# Side-chain requirements of a nanobody designed against cytidine deaminase

The target was a cytidine deaminase from Bacillota: MTKQDVQKQLWIQKANEMLTKAYVPYSHFPVGAALVTTDGKIYSGCNIENASYGLSNCAERTAIFKAISEGEREFSYLVITGDTDGPIAPCGACRQVIAEFCPSTMPILLTNKKGDQMETTIASLLPGAFTPEDLIT

The starting nanobody, numbered sequentially along its chain, was: QVQLVESGGGLVQAGGSLRLSCAASGITFSGLELAWYRQDPGKQRALVARINIDGSTYYDDSVKGRFTISRDNAKNTVHLQMNSLKPEDTAVYYCNAMDDIRRGFYWGQGTQVTVSS

Predicted structure:
């Protein structure tokens, strides 16, 4: 087991710990995330719902906005987890926020409470929604 | 129950063409992002092509210019036209739908594509 594999297990654990902290009275669908800086700091987040759906904030955005508000700008890894049958998919808005702040090739681990995993990048997940060239053809 | 069913796979000579189709029941494709993935044994599924809700597309560099993804929302289907096939394209191909509201991926059972040299 490599050092990166041991670190990844910690990051997964941090994301999963956020599932119990989610504020999800409307959907009952908790999501957790852990964002890792290039120097190894971990910013975790959970989804925080609102009765007005447009005001709800996803776990990925919570983690990113916490890190940004603390002055972080350089990120190396993102974990997203939830109680889904397979690895959780990010929402469209979260993908756009990830693309704004994270390198297009940064690894993103999509997982669930069962430990199913799918590692990808933002470039693979939603490239058309995040670049003017994908919207202009 | 949600089911995605692929068809159109098989054996073809290099340089040939195949058209994969995927039909869904239990969900409506028109509100979903659709994709084709492929997988070699023992490896993760890799994205081949995606078509977004607005019709915009993405292709892995290894298939650009050779593969075309399309959707037919009225028939609840997605297709992959694979031209100029290479032995490296040999894989199990999976239909995928992504629901960014329910935060889930839906997968078909896969269809084998084998390209002989």
């Amino acid at each position: 087991m490599t050092k990166q594999d041991v670190q990844k297990q910690l990051w997964i654990q941090k994301a999963n710990e956020m599932l119990t902290k989610a504020y999800v009275p409307y959907s009952h669908f908790p999501v957790g995330a852990a964002l890792v800086t290039t120097d190894g700091k971990i910013y975790s987040g959970c989804n925080i719902e609102n009765a007005s759906y447009g005001l709800s904030n996803c776990a990925e955005r919570t983690a990113i906005f916490k890190a940004i508000s603390e002055g972080e700008r350089e990120f190396s890894y993102l974990v997203i987890t939830g109680d889904t049958d397979g690895p959780i998919a990010p929402c469209g808005a979260c993908r756009q926020v990830i693309a704004e702040f994270c390198p297009s090739t940064m690894p993103i681990l999509l997982t669930n409470k069962k430990g199913d995993q799918m590692e990808t990048t933002i470039a693979s997940l939603l490239p058309g929604a995040f670049t003017p060239e994908d919207l202009i053809t | 129950q949600v089911q995605l069913v692929e068809s159109g796979g098989g054996l073809v000579q290099a340089g040939g063409s195949l058209r994969l189709s995927c039909a869904a029941s239990g969900i409506t494709f028109s509100g979903l992002e659709l994709a084709w993935y492929r997988q070699d044994p023992g490896k993760q599924r890799a994205l081949v092509a995606r078509i977004n809700i607005d019709g915009s597309t993405y292709y892995d560099d290894s298939v650009k210019g050779r593969f075309t993804i399309s959707r037919d929302n009225a028939k609840n289907t997605v297709h992959l036209q694979m031209n100029s096939l290479k032995p490296e394209d040999t894989a199990v191909y999976y239909c995928n739908a992504m629901d960014d509201i329910r935060r889930g991926f839906y997968w078909g059972q896969g269809t084998q594509v084998t390209v002989s040299s």

All structures and effects on binding described here were computed by a predictive model, and none was measured experimentally.

## CDR3 and the neighbouring CDR2 surface

The first mutant carried G104R in CDR3 and was a far better predicted binder than the starting design. The original nanobody could not be placed reliably on the target, whereas the mutant adopted a defined pose in which R104 formed a salt bridge with target D85. The charge pair may have helped, but replacing a flexible glycine may also have steadied the loop. The edit was carried forward, and this mutant became the best design so far.

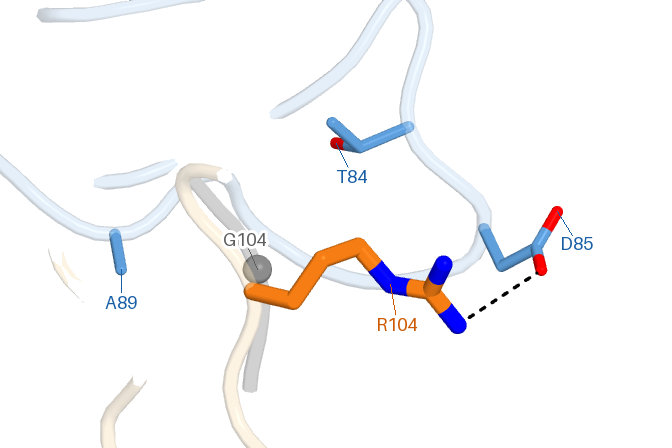
The G104R edit, with the old residue in gray, the new side chain in orange and target T84, D85 and A89 in blue. Dashes in these pictures mark polar contacts in a single prediction; the text counts only contacts that most of the models share.

R50G/D100E/F105G, spanning CDR2 and CDR3, was predicted to be severely damaging and was discarded. In the best design so far, R50 hydrogen-bonded to the backbone of target S124 and L125 and lay against P127, although it sat near the like charge of target R95. Binder D100 formed a salt bridge with that arginine, while F105 rested among target I88, A89, L110 and M118. The mutant had no dependable pose, plausibly because two large contacting side chains had been removed, but the three effects could not be separated.

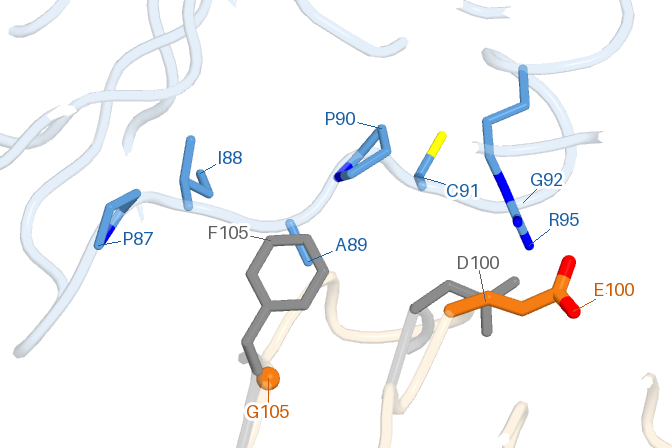
D100E and F105G laid onto the earlier design's pose, beside target P87 to G92 and R95.

The predicted effect of R104V/F105K was negative, and neither edit was kept. V104 made no lasting contact in place of the salt bridge to target D85, and K105 only grazed target A89, suggesting that lysine suited the phenylalanine's nonpolar patch poorly. The nanobody shifted, gaining contacts that included binder I101 with target Y53, but losing others, among them the salt bridge from binder D100 to target R95.

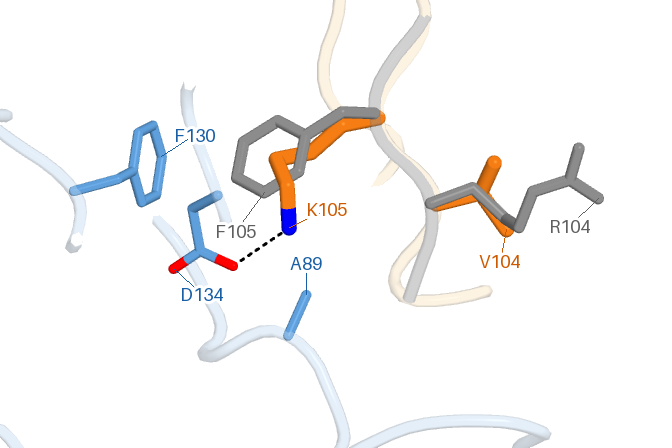
R104V and F105K, with the old binder laid onto the new pose, near target A89, F130 and D134.

R50Y/Y58V/F105Y gave a large predicted loss and was rejected. R50 and Y58 in CDR2 had both lain against target P127, and the mutant could no longer be positioned with confidence. Valine has less reach than tyrosine, and F105Y added a polar hydroxyl to a ring in hydrophobic surroundings. Either change, or the loss of the arginine's hydrogen bonds, could have contributed.

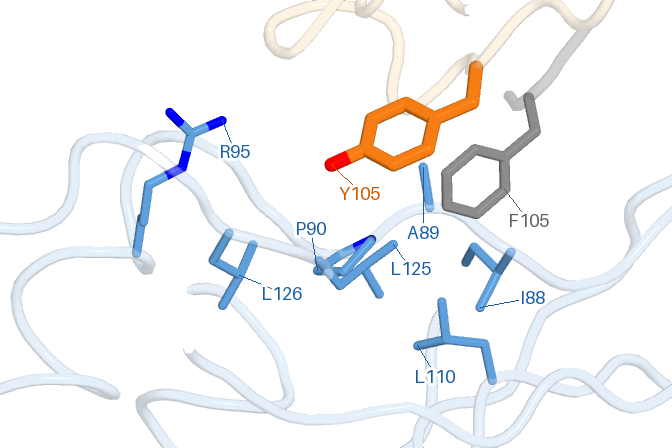
F105Y among target residues including I88, A89, L110 and L125.

The I53R/M98L/R104G mutant was expected to be a much weaker binder and was set aside. I53 in CDR2 had made no consistent contact, whereas M98 in CDR3 had rested on target A89 and P90. Like the starting design, this mutant had glycine at position 104 and lacked a reliable pose, which made the reversion a likely, though unisolated, cause.

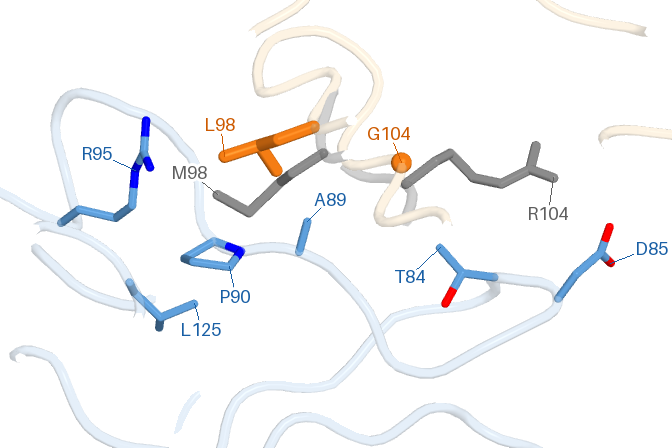
M98L and R104G with target T84, D85, A89, P90, R95 and L125.

For D100E/R103L/F105I, all in CDR3, the predicted effect was strongly negative, and the edits were dropped. Binder R103 had extended along target F29, I88, P90 and C91, forming a salt bridge with E60 and hydrogen bonds with the A89 backbone. Leucine offers neither the charge nor the side-chain hydrogen bond donors of arginine. This could explain why no convincing complex emerged, although the other two edits also altered contacting residues.

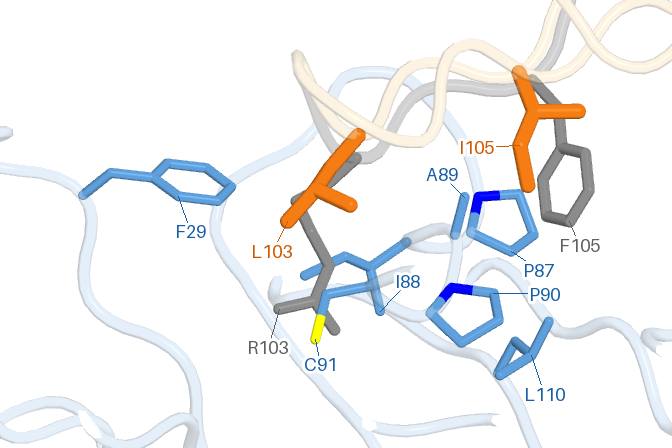
R103L and F105I superimposed on the earlier design's pose, with target F29, P87 to C91 and L110.

Y58W alone was predicted to be tolerated, leaving binding about the same. Tryptophan lay against target P127 as tyrosine had, so either aromatic ring appeared able to cover the proline. Binder R50 lost its hydrogen bond to the backbone of target L125, and the best design so far retained Y58.

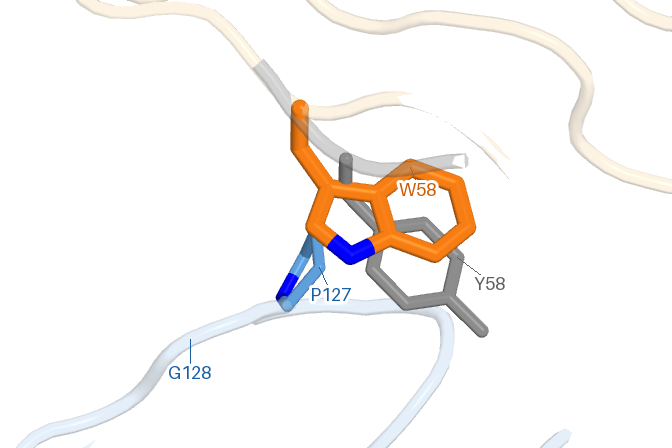
Y58W beside target P127 and G128.

With M98Y/F105N, the nanobody was a far poorer predicted binder, and the pair was not retained. The original CDR3 side chains had both touched target A89 and together covered a nonpolar surface extending to P90, L110 and M118. The mutant's placement was uncertain. A rigid tyrosine may have fitted less well than methionine, or a small, polar asparagine may have left that surface uncovered.

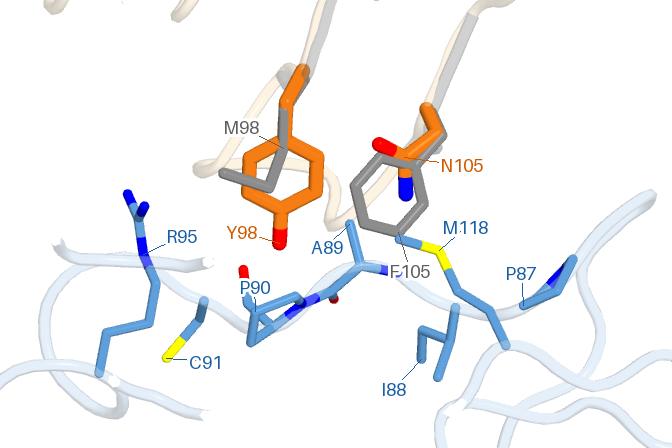
M98Y and F105N laid onto the earlier design's pose, near target P87 to C91, R95 and M118.

## CDR1 and the CDR3 contacts

G31N/I101P/R104G was predicted to be highly damaging and went no further. Neither G31 in CDR1 nor I101 in CDR3 had engaged the target consistently, so the only direct interaction edited away was the salt bridge to target D85. Yet the whole pose became unreliable, perhaps because proline and glycine changed the conformations available to CDR3.

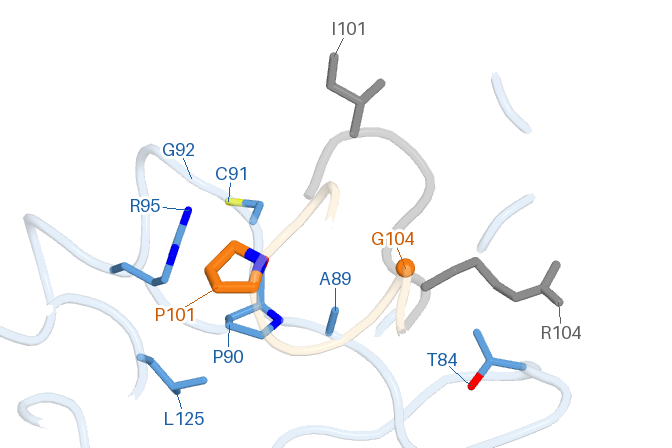
I101P and R104G overlaid on the earlier design's pose, with target residues including T84, A89 to G92 and R95.

G31D/M98L/R104G produced a large predicted loss and was also discarded. It placed a charge at a noncontacting CDR1 position, altered the side chain lying on target A89 and P90, and removed the partner of target D85. No trustworthy pose remained. Glycine at binder position 104 had now accompanied this result in several combinations, strengthening the inference that it was unfavourable.

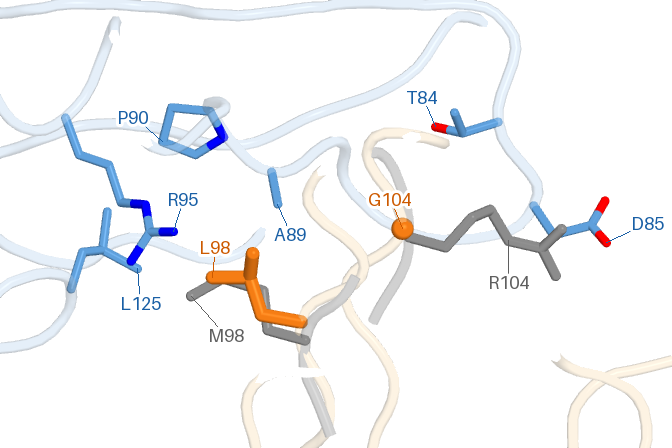
M98L and R104G shown against target residues including D85, A89 and P90.

The single edit R103D was expected to make a much weaker binder and was rejected. Arginine had paired with target E60 while its long aliphatic stem lay among the surrounding residues. Aspartate is much shorter and carries the same charge as glutamate, and with it the nanobody had no well-defined placement. This mutant isolated the importance of binder R103, probably reflecting both its reach and its positive charge.

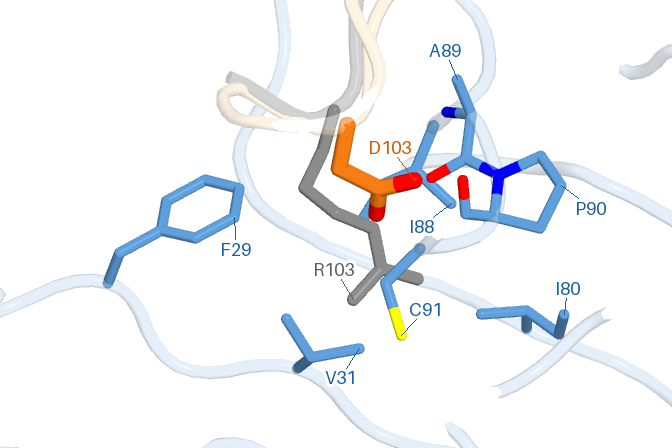
R103D laid onto the earlier design's pose, among target F29, V31, I80 and I88 to C91.

E33D/S56I, in CDR1 and CDR2, was predicted to be advantageous and became the best design so far. The shorter D33 preserved the salt bridge to target R95, while I56 reached target P127, giving a nonpolar contact where serine had made no stable one. Binder Y58 gained contacts with target A123 and S124. Binder R50 lost its hydrogen bond to target L125 but no longer sat close to target R95. Better coverage of the proline and reduced repulsion were both plausible explanations, and neither edit could be credited alone.

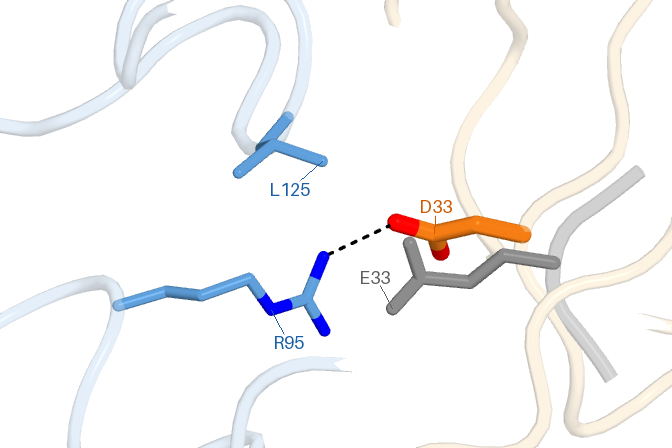
E33D with target R95 and L125.

On this background, Y58S/M98L/F105I had a strongly negative predicted effect and was not kept. Binder Y58 had covered target A123, S124 and P127, M98 had met target A89 and R95, and F105 had contacted target A89, L110 and M118. The mutant lacked a credible pose. Leucine and isoleucine preserved hydrophobicity, so the result may have reflected their branched shapes, the loss of the tyrosine ring, or both.

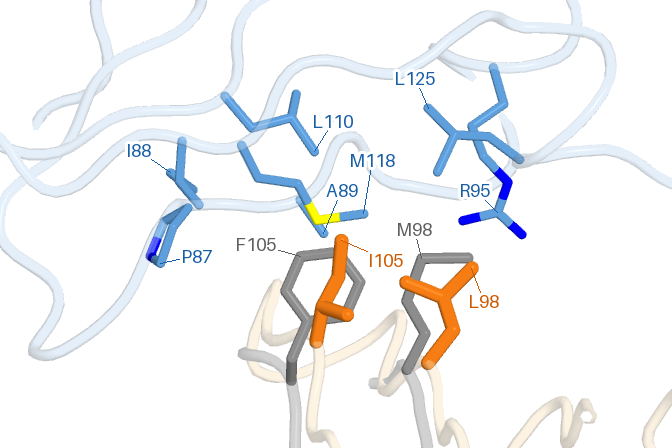
M98L and F105I near target residues including A89, R95, L110 and M118.

R104S was predicted to be tolerated, with no appreciable change, and the best design so far kept its arginine. By this stage R104 only brushed target D85 and A89, and serine retained the glancing contact with A89. The salt bridge was therefore dispensable in this background, suggesting that the earlier benefit of G104R may have owed more to removing glycine than to adding charge.

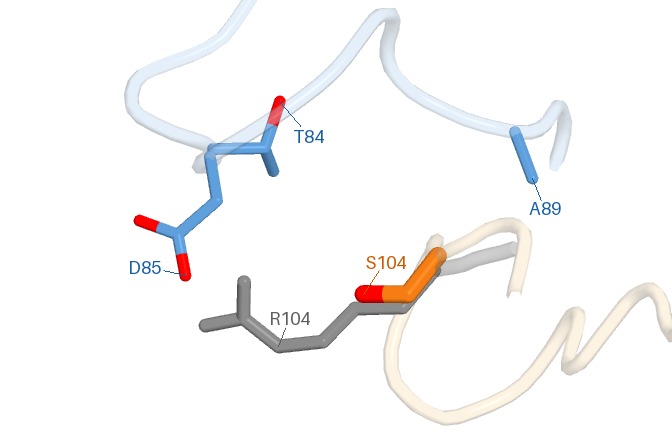
R104S beside target T84, D85 and A89.

## The surfaces around target G92 and P127

D100F in CDR3 yielded a predicted gain and was carried forward. Aspartate had touched target C91 and G92 and formed a salt bridge with R95. Phenylalanine gave up the charge pair but spread across target P90, C91, G92, R95 and L126, and this broader nonpolar contact apparently outweighed the loss. Elsewhere, binder I56 reached target G128, while binder Y37 and M98 lost contact with target M118 and R95, respectively.

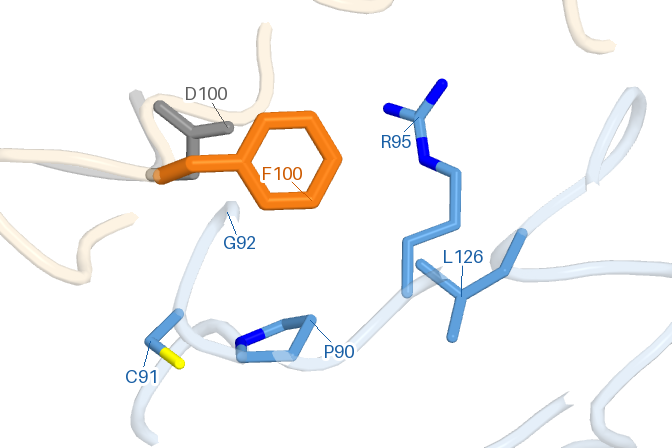
D100F with target P90, C91, G92, R95 and L126.

The N52T/Y58W/I101R mutant was a better predicted binder and became the best design so far. In CDR2, N52 had hydrogen-bonded to the backbone of target P127, whereas T52 rested against that residue. W58 kept the tyrosine's contacts with target S124 and P127 but not A123, and CDR3 position 101 made no persistent contact before or after. Since Y58W had earlier been neutral, the other edits or the changed background may have mattered, but the contacts did not clearly explain the result.

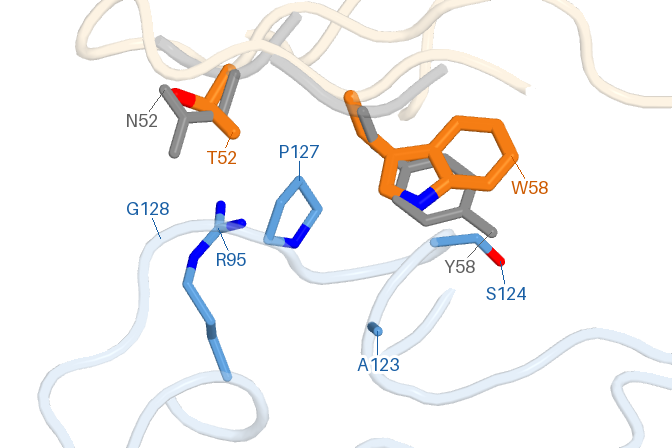
N52T and Y58W near target R95, A123, S124, P127 and G128.

D99N/F105Y, both in CDR3, was predicted to be very damaging and was discarded. D99 had only skimmed target A89, whereas F105 had been seated among target I88, A89, L110 and M118. As with the earlier mutant containing F105Y, no reliable complex was obtained. The cost of burying a hydroxyl could account for both, although a role for the D99 charge in shaping the loop was not excluded.

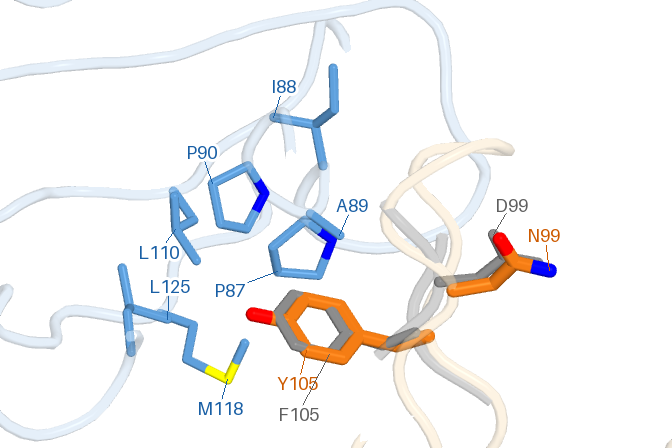
D99N and F105Y with target P87 to P90, L110, M118 and L125.

T52R/R103A led to a large predicted loss and was not adopted. It put a long, charged residue where threonine had met target P127, and removed the side chain that had paired with target E60 and lain along F29, V31, I88, P90 and C91. The pose became indeterminate. Given the result for R103D, truncating this arginine was the likelier cause, though T52R may have contributed.

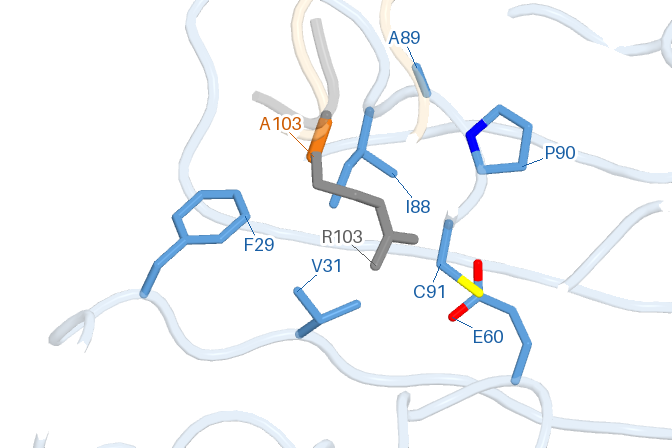
R103A laid onto the earlier design's pose, with target F29, V31, E60 and I88 to C91.

## The interface as a whole

The best design overall carried E33D/N52T/S56I/Y58W/D100F/I101R/G104R. It had a confidently modelled interface and was expected to be a far stronger binder than the starting nanobody.

Its sequence was: QVQLVESGGGLVQAGGSLRLSCAASGITFSGLDLAWYRQDPGKQRALVARITIDGITWYDDSVKGRFTISRDNAKNTVHLQMNSLKPEDTAVYYCNAMDFRRRRFYWGQGTQVTVSS

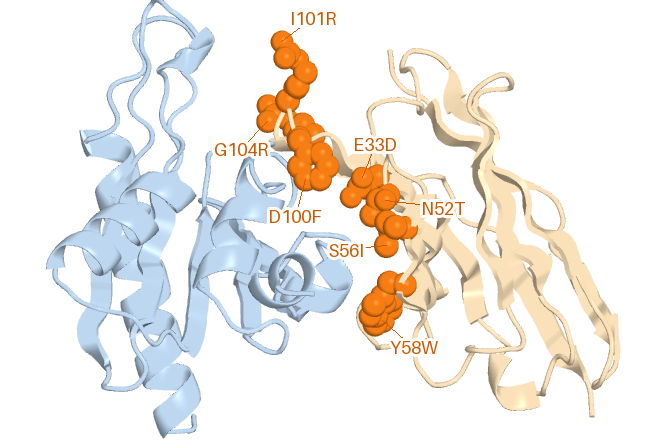
The final complex, with the target in pale blue, the binder in pale orange and the side chains that differ from the start as orange spheres.

The predictions favoured a CDR3 that combined a long, positively charged side chain with hydrophobic neighbours. Binder R103 paired with target E60 and hydrogen-bonded to the backbone of A89 and P90. Around it, F100 covered target P90 to G92 and L126, M98 lay on target A89, P90 and L125, and F105 occupied the target patch of I88, A89, L110 and M118. Binder position 104 accepted arginine or serine.

Outside CDR3, the favoured arrangement surrounded target P127 with binder R50, a compact T52, an aliphatic I56 and an aromatic ring at position 58. R50 also hydrogen-bonded to the backbone of target S124, and an acidic residue at binder position 33 paired with target R95. Framework residues L47 and W107 added contacts with target S124 and M118, respectively.

The predictions argued most directly against replacing binder R103 or placing glycine at position 104. Every mutant that altered binder F105, M98 or R50 was also a poorer predicted binder, although none of these was edited alone. On balance, they favoured preserving those residues while extending nonpolar contact around target G92 and P127.